The surface covered by the binder was a mixed one, formed from strand edges, short helices and loops, with hydrophobic side chains lying among charged ones. It belonged to a DsbE family thiol:disulfide interchange protein from Aeromonas, and the binder was a 68-residue miniprotein. All structures and binding effects described here were computed, not measured, and may be mistaken.

Target sequence: LFGGAPIYTAALKGEPFVLNVWASWCPNCRAEHPLLGELASAVPLYGLNYRDKGDAARAWLAEAGNPYRAVLADPDGRLALELGVYGTPETYLFAGDGTLLTRHTGLLTREIWQRQFAPLLAKARSNSASQPEVEREVEREVKRQVQESKP

Starting binder sequence: MTEEEALEKVKELFDVDDVELVDKLPDGSFYEFRGKNGDPLSRISLSLDGEEKQFVFDKKKKKLFILD

Folding the sequences together gives this model.
């Protein structure tokens, strides 16, 4: 595991993204849905369909529109548990390297997005643009030190 | 995605040979692997709409990757 981490692969493909934990049976998830539609054009948005039935979830998205680039099924709630999710809705912002930047439990509103998420998203995009260069600089320094220590 | 396909992808993504399947769903929508040291290594999930997406969660580092 220590040597198996896919660090360079994630860095090469990474941009910040939002994970929204939702279910078709969840009234507050339905209430925030229009905002998610707006956000989907501004940031990659993925759904984690929490302890839901696939047919019900698909029916809701067909009715209301699907803002998600993909919806990941979590019918037994095990992935949600690993993330620390206790209910719906929850909204998570991840950096391009997979690091959790912030989360909100409960109804997402435009005010919460603007106050809590938008600033961190902007910062993550700036850091994502510079993060591979920082990693390459560290690698160059390590290689330089190894070369200097050889007889 | 079949168990064999998921296993090969995990080995490639983590550049390791020694991984163990520790959980799955019969329909191929979920596989969980563990690395040599026993820590959970990754989870691969199929999207609800039938598109395959790789939901790779590094449990040790608490990092989430969603890959094509």
């Amino acid at each position: 595991l220590f040597g198996g981490a896919p660090i360079y692969t994630a860095a090469l493909k990474g941009e910040p993204f939002v994970l929204n934990v939702w279910a078709s049976w969840c009234p507050n998830c339905r209430a925030e849905h229009p905002l998610l539609g707006e956000l989907a054009s501004a940031v990659p948005l993925y759904g984690l369909n929490y302890r839901d039935k696939g047919d019900a979830a698909r029916a809701w998205l067909a009715e209301a529109g699907n803002p998600y680039r993909a919806v990941l099924a979590d019918p037994d709630g095990r992935l949600a548990l690993e993330l620390g999710v206790y209910g719906t809705p929850e909204t998570y912002l991840f950096a391009g390297d997979g690091t959790l930047l912030t989360r909100h439990t409960g109804l997402l509103t435009r005010e919460i997005w603007q106050r809590q998420f938008a600033p961190l998203l902007a910062k993550a995009r700036s850091n994502s643009a510079s993060q591979p260069e920082v990693e390459r600089e560290v690698e160059r320094e390590v290689k330089r030190q190894v070369q200097e220590s050889k007889p | 995605m079949t168990e064999e396909e998921a296993l090969e992808k995990v080995k490639e993504l983590f550049d390791v040979d020694d991984v163990e399947l520790v959980d799955k769903l019969p329909d191929g929508s979920f596989y969980e692997f563990r690395g040599k040291n026993g820590d959970p290594l990754s989870r691969i999930s199929l999207s609800l709409d039938g598109e395959e997406k790789q939901f790779v969660f590094d449990k040790k580092k608490k990092k989430l990757f969603i890959l094509d």

Each step mutated the binder and compared the variant with the current lead, initially the starting design.

The first step combined K60I, in a loop, with L67R, in the fifth strand. Neither original residue had a steady contact with the target. Predicted affinity was lower, and the starting design stayed. The variant could not be placed reliably, so contacts offered no explanation.

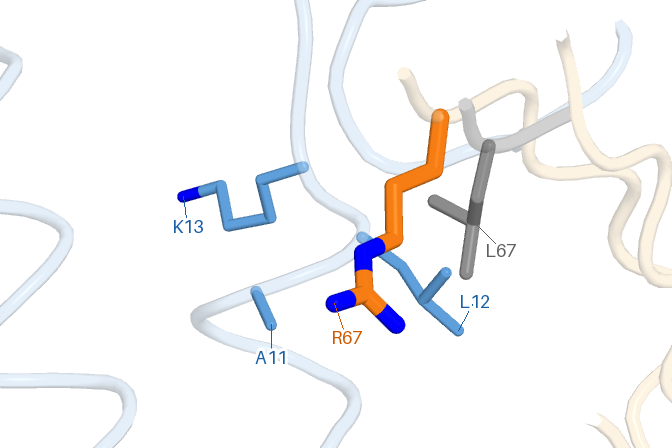
Close-up of L67R near target A11, L12 and K13, with the old side chain in gray, the new one in orange and target residues in blue. These views use one predicted model apiece and draw its polar contacts as dashes; a bond that most other predictions lack is treated as absent in the text.

Step two paired L46Y with L48N. In the third strand, L46 grazed target V71 and A73, while the loop residue L48 packed against V71 and shared a backbone hydrogen bond with it. The modelled interaction got weaker, and the pair was dropped. No dependable pose emerged; polar asparagine may have been a poor substitute for leucine against a valine.

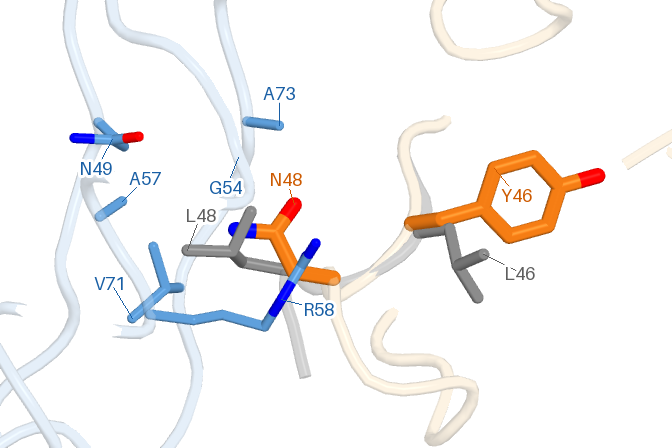
L48N and L46Y beside target R58, V71 and A73.

F57K and F65L came next. F57, in the fourth strand, rested on target E82 and L83, and F65, in the fifth, on target D97. The predicted effect was negative, leaving the lead unchanged. With the pose uncertain, one could only infer that the aromatic surface lost at either site had been useful.

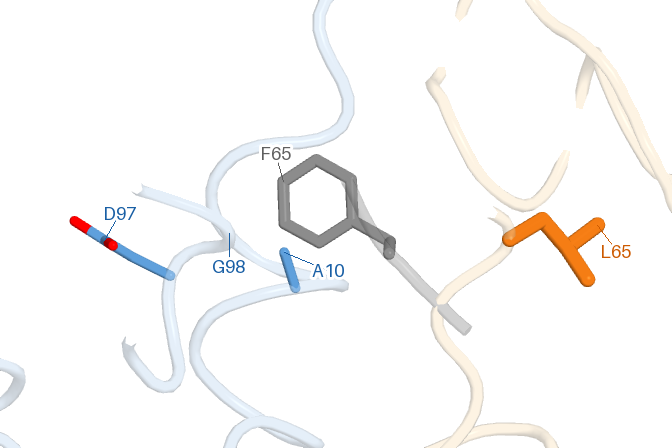
F65L with target A10, D97 and G98.

Step four introduced I44L and F57W. The third-strand I44 had no steady target contact, whereas F57 lay against target E82 and L83. Predicted affinity was higher, and this variant became the current lead. W57 kept both partners, and L44 still had none. The pose shifted, bringing binder F14 and V56 onto target I7 and letting binder D58 hydrogen-bond to target Y8. The larger indole may have suited the helix surface, although its contribution was not isolated.

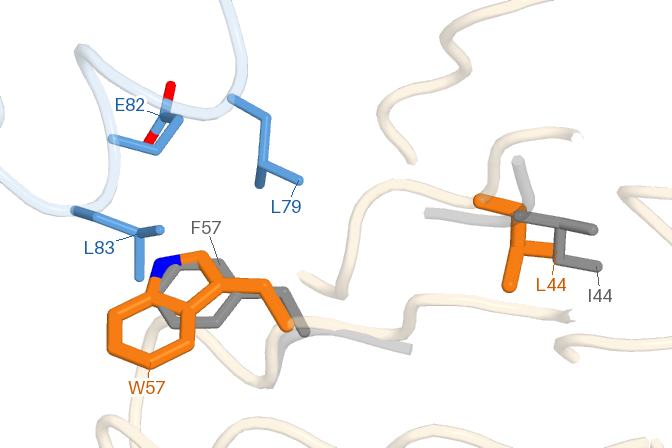
F57W and I44L with target L79, E82 and L83.

In step five, L25Q accompanied L48A. L25, in the first strand, brushed target D76. L48 now packed on target R58, V71 and A73, with backbone hydrogen bonds to R58 and V71. The modelled interaction became much weaker, and both mutations were discarded. No clear pose was found, plausibly because alanine was too small to fill the space leucine had occupied.

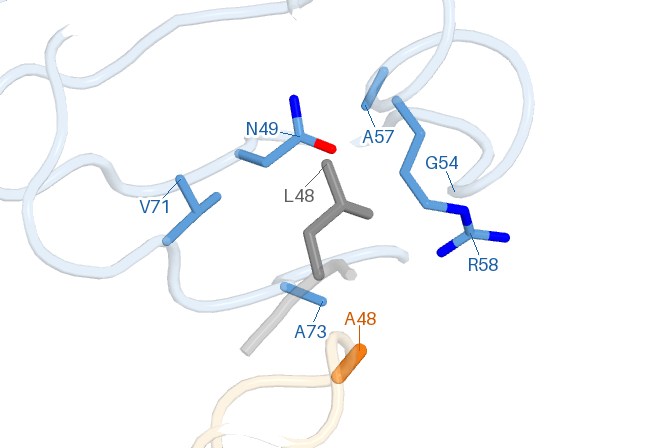
L48A among target A57, R58, V71 and A73.

Step six made E32K and L46K. The second-strand E32 sat close to the like charge of target E82, and L46 made only glancing contact with target L72 and A73. The predicted effect was strongly positive, and the variant took over as lead. K32 packed against E82 and formed a salt bridge with it, while K46 packed on A73 and made a backbone hydrogen bond to it. The contacts with target I7 disappeared. Turning repulsion into attraction was a likely source of the gain, though closer strand pairing at position 46 could also have contributed.

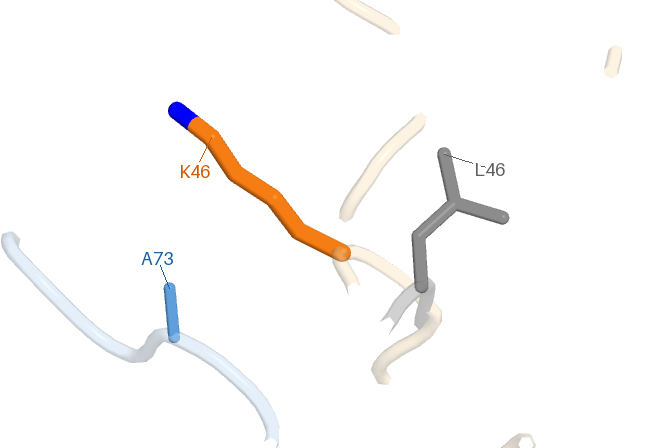
L46K next to target A73.

L25D and E51R followed. L25 had come to rest on target R78, and E51, in the fourth strand, shared a backbone hydrogen bond with target R69. Predicted affinity rose, so both mutations were carried forward. In a shifted pose, D25 formed a salt bridge with R78, binder D23 lost its own, and R51 had no steady partner. Binder R43 moved against R78 despite their like charges. An aspartate beside these arginines probably helped, but was not tested alone.

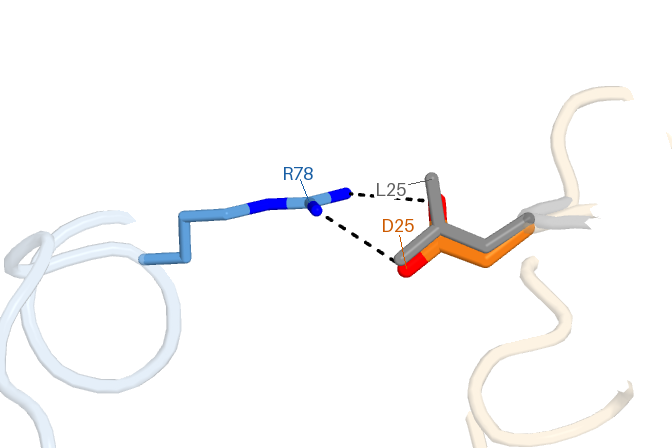
L25D beside target R78, with the old binder overlaid on the new pose.

Step eight altered the fourth strand with K53V and F55M. K53 packed on target L72, and F55 on target L72, L79 and L83. The modelled interaction weakened, and the current lead was retained. As the pose moved, V53 touched target A70 and L72, and M55 exchanged L83 for target L19. Binder S45 lost its hydrogen bond to the backbone of target A73, suggesting that the new packing came at the expense of strand alignment.

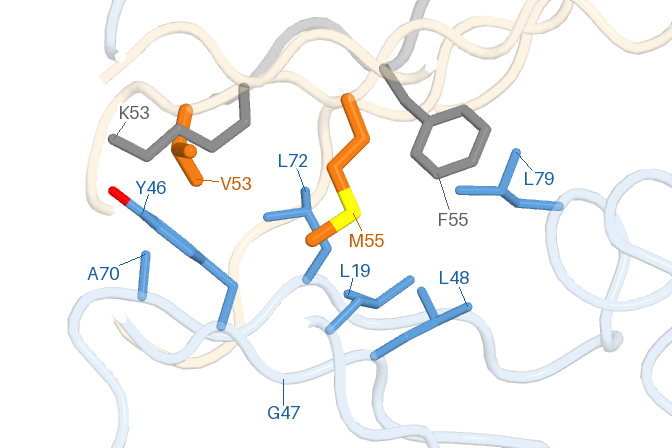
F55M and K53V with target L19, A70, L72 and L79.

Step nine joined K53V to G35A. The loop residue G35 had no steady target contact, and K53 lay on target L72. Predicted affinity was much lower, and neither mutation was kept. V53 still touched L72 and A35 remained free, but the pose shifted and binder L41 left target E82. These contacts explained little, though alanine may have strained a loop that needed glycine's flexibility.

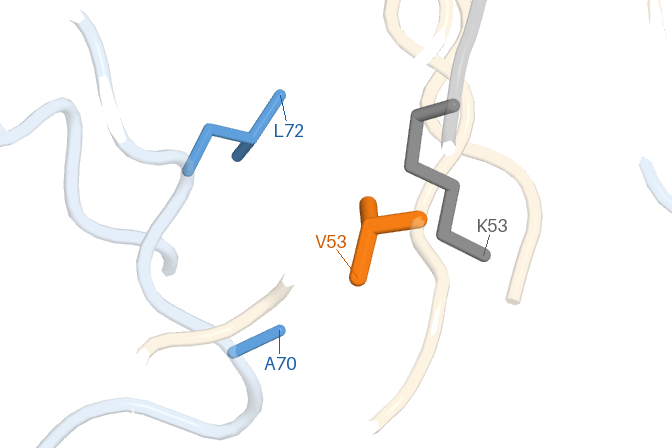
K53V near target A70 and L72.

Step ten tested K46R and K62Q. Both lysines made backbone hydrogen bonds, K46 to target A73 and the fifth-strand K62 to target L100. The predicted effect was strongly negative, so the lead stood. Both bonds survived, and R46 added packing on target A73 and P75. However, binder D25 came near the like charge of target D76, and L41 lost target E82. Even conservative-looking replacements had apparently disturbed neighbouring contacts.

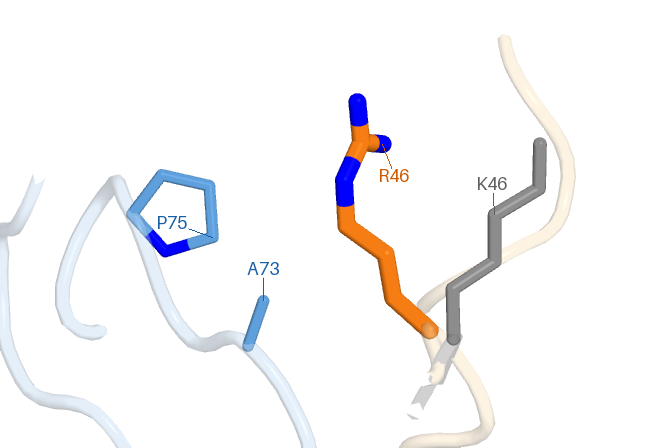
K46R with target A73 and P75.

In step eleven, K24E was combined with K53V. The first-strand K24 lacked a steady partner, while K53 packed on target L72. The modelled interaction was far weaker, and the variant was set aside. E24 made no steady contact, V53 only skimmed target A70 and L72, and binder S45 lost its bond to target A73. Every variant carrying K53V had fared worse in the predictions, which suggested that the longer lysine fitted better, although valine was never tried alone.

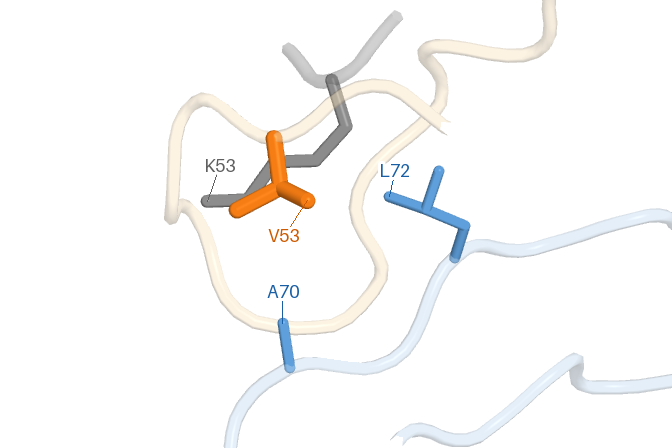
K53V alongside target A70 and L72.

D25E and L67K made up step twelve. D25 was salt-bridged to target R78, and L67 had no steady target contact. Predicted affinity fell sharply, and the lead was unchanged. E25 preserved the bridge, but the pose shifted, K67 grazed target K13 and binder K63 left target T99. Either the longer acid displaced the binder or a positive charge was unwelcome near K13; the latter would also fit the earlier L67R result.

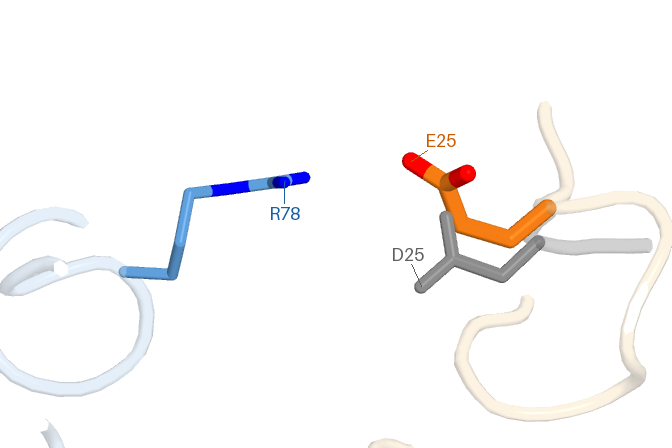
D25E facing target R78.

Step thirteen brought R43K and F55I. The third-strand R43 packed on target R78 and L79, close to the former's positive charge, and F55 covered target L72, L79 and L83. Predicted affinity was essentially unchanged, and the current lead was kept. K43 touched only L79, I55 retained L72 and L79, and binder D23 regained its salt bridge with R78. Better electrostatics may have offset the reduced packing.

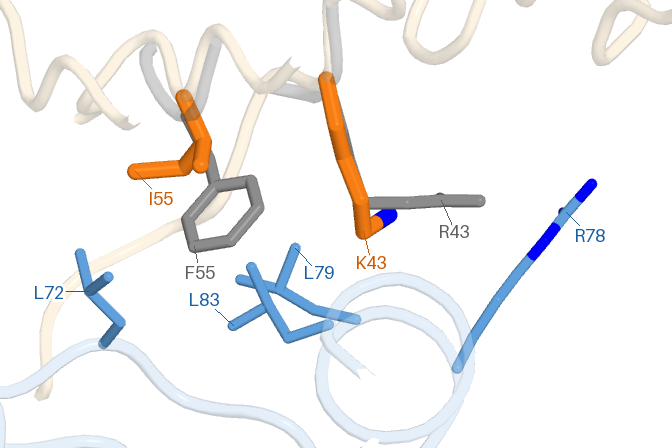
F55I and R43K with target L72, R78, L79 and L83.

Step fourteen applied I66Y and D68T. I66, in the fifth strand, packed on target Y46 and L72, while the terminal D68 had no steady contact. The predicted effect was markedly negative, and the mutations were not adopted. Y66 kept target Y46 but traded L72 for A70, and T68 remained free. The pose shifted, perhaps because the ring was too bulky for the site.

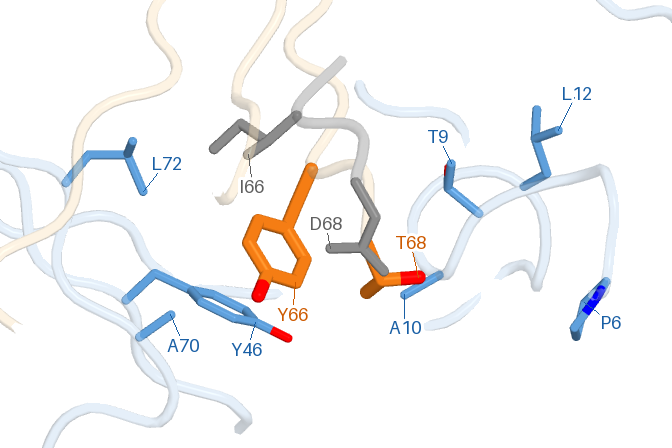
I66Y and D68T near target Y46, A70 and L72.

Next came L41I and I66M. The third-strand L41 leaned on target E82, and I66 on target Y46 and L72. The modelled interaction got much weaker, leaving the lead in place. I41 still reached E82, whereas M66 touched target F17 and Y46 but no longer L72. In the altered pose, binder L48 lost its hydrogen bond to target R58. Compact, branched isoleucine may have seated the strand better than either methionine or tyrosine.

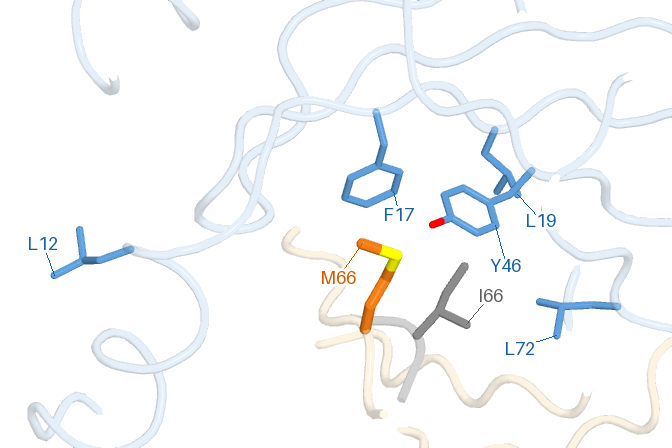
I66M among target F17, Y46 and L72.

Step sixteen paired K32M with K62R. K32 packed on target E82 and formed a salt bridge with it, and K62 was bonded to the backbone of target L100. Predicted affinity dropped steeply, and the pair was rejected. R62 maintained its backbone bond, but M32 had no steady contact and the pose moved. Loss of the salt bridge was the likeliest cause, in keeping with step six.

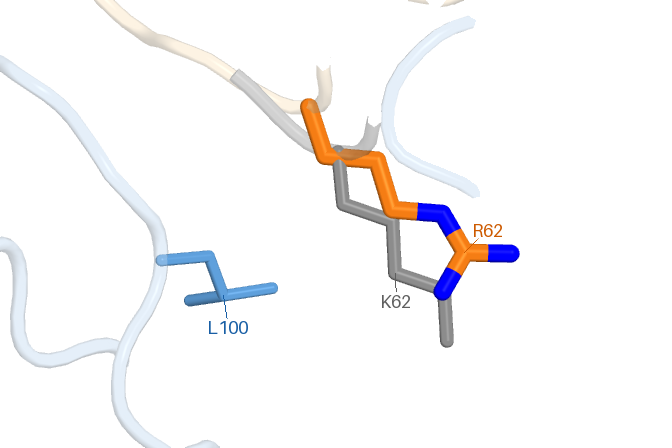
K62R beside target L100.

Step seventeen introduced L48Q and D68G. L48 packed on target A57, R58 and V71, with backbone hydrogen bonds to the last two, while D68 had no steady partner. The predicted effect was strongly negative, and the lead held. G68 made no steady contact, and in a shifted pose Q48 hydrogen-bonded instead to the backbone of target N66, Y68 and R69. Binder K46 lost its bond to target A73. The new polar contacts seemed not to replace the hydrophobic anchor.

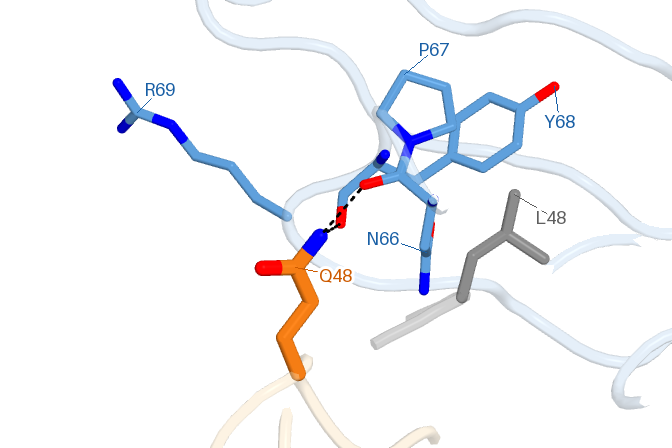
L48Q with target N66, P67, Y68 and R69, the old binder overlaid on the new pose.

D25K and K46L formed step eighteen. D25 held its salt bridge with target R78, and K46 its backbone bond with target A73. The modelled interaction was much weaker, and neither mutation was retained. No trustworthy pose was obtained. Lysine at position 25 would have faced a like charge in R78, a plausible cause, although the return to leucine at 46 may have contributed.

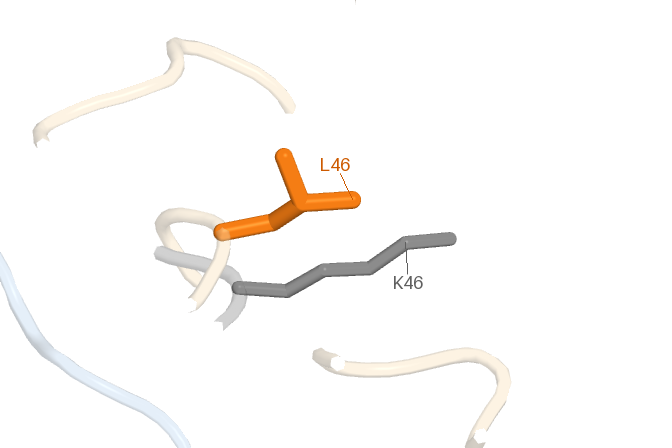
K46L, with no target residue near enough to be drawn.

The best design overall was therefore the lead from step seven, carrying L25D, E32K, I44L, K46 in place of L46, E51R and F57W. Its predicted affinity was much higher than that of the starting design, and its interface was modelled with confidence.

Final binder sequence: MTEEEALEKVKELFDVDDVELVDKDPDGSFYKFRGKNGDPLSRLSKSLDGREKQFVWDKKKKKLFILD

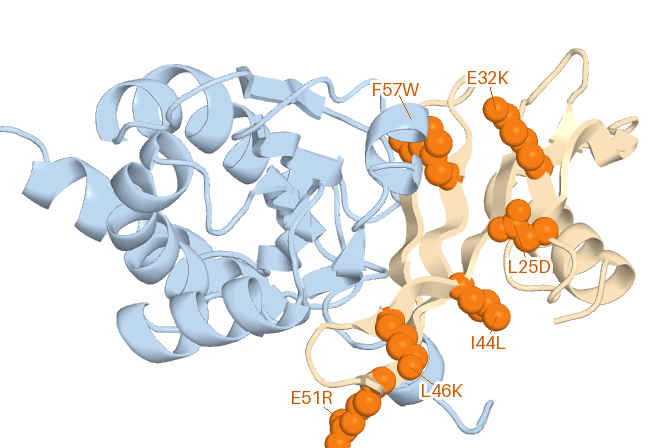
The final complex, with the target in pale blue, the binder in pale orange and side chains that differ from the start as orange spheres.

With every mutation tested in a pair, preferences at individual positions remained inferences. The predictions favored a binder that complemented the charges on the target's helix, with aspartate at position 25 facing R78 and lysine at 32 facing E82. Binder K63 also formed a salt bridge with target D97 in the final model. Backbone hydrogen bonds aligned the chains, joining binder K46 and L48 to target A73 and V71, and binder K62 and L64 to target L100 and G98.

For packing, the predictions favored leucine at 48 against target A57, R58 and V71, tryptophan at 57 against target E82 and L83, and isoleucine at 66 against target Y46 and L72. They also favored the long lysine at 53 and a hydrophobic residue at 55, either phenylalanine or, alongside R43K, isoleucine. They argued against small or polar residues at 48, valine at 53, tyrosine or methionine at 66, a positive charge at 25 or 67, and an acidic or neutral replacement for the lysine at 32.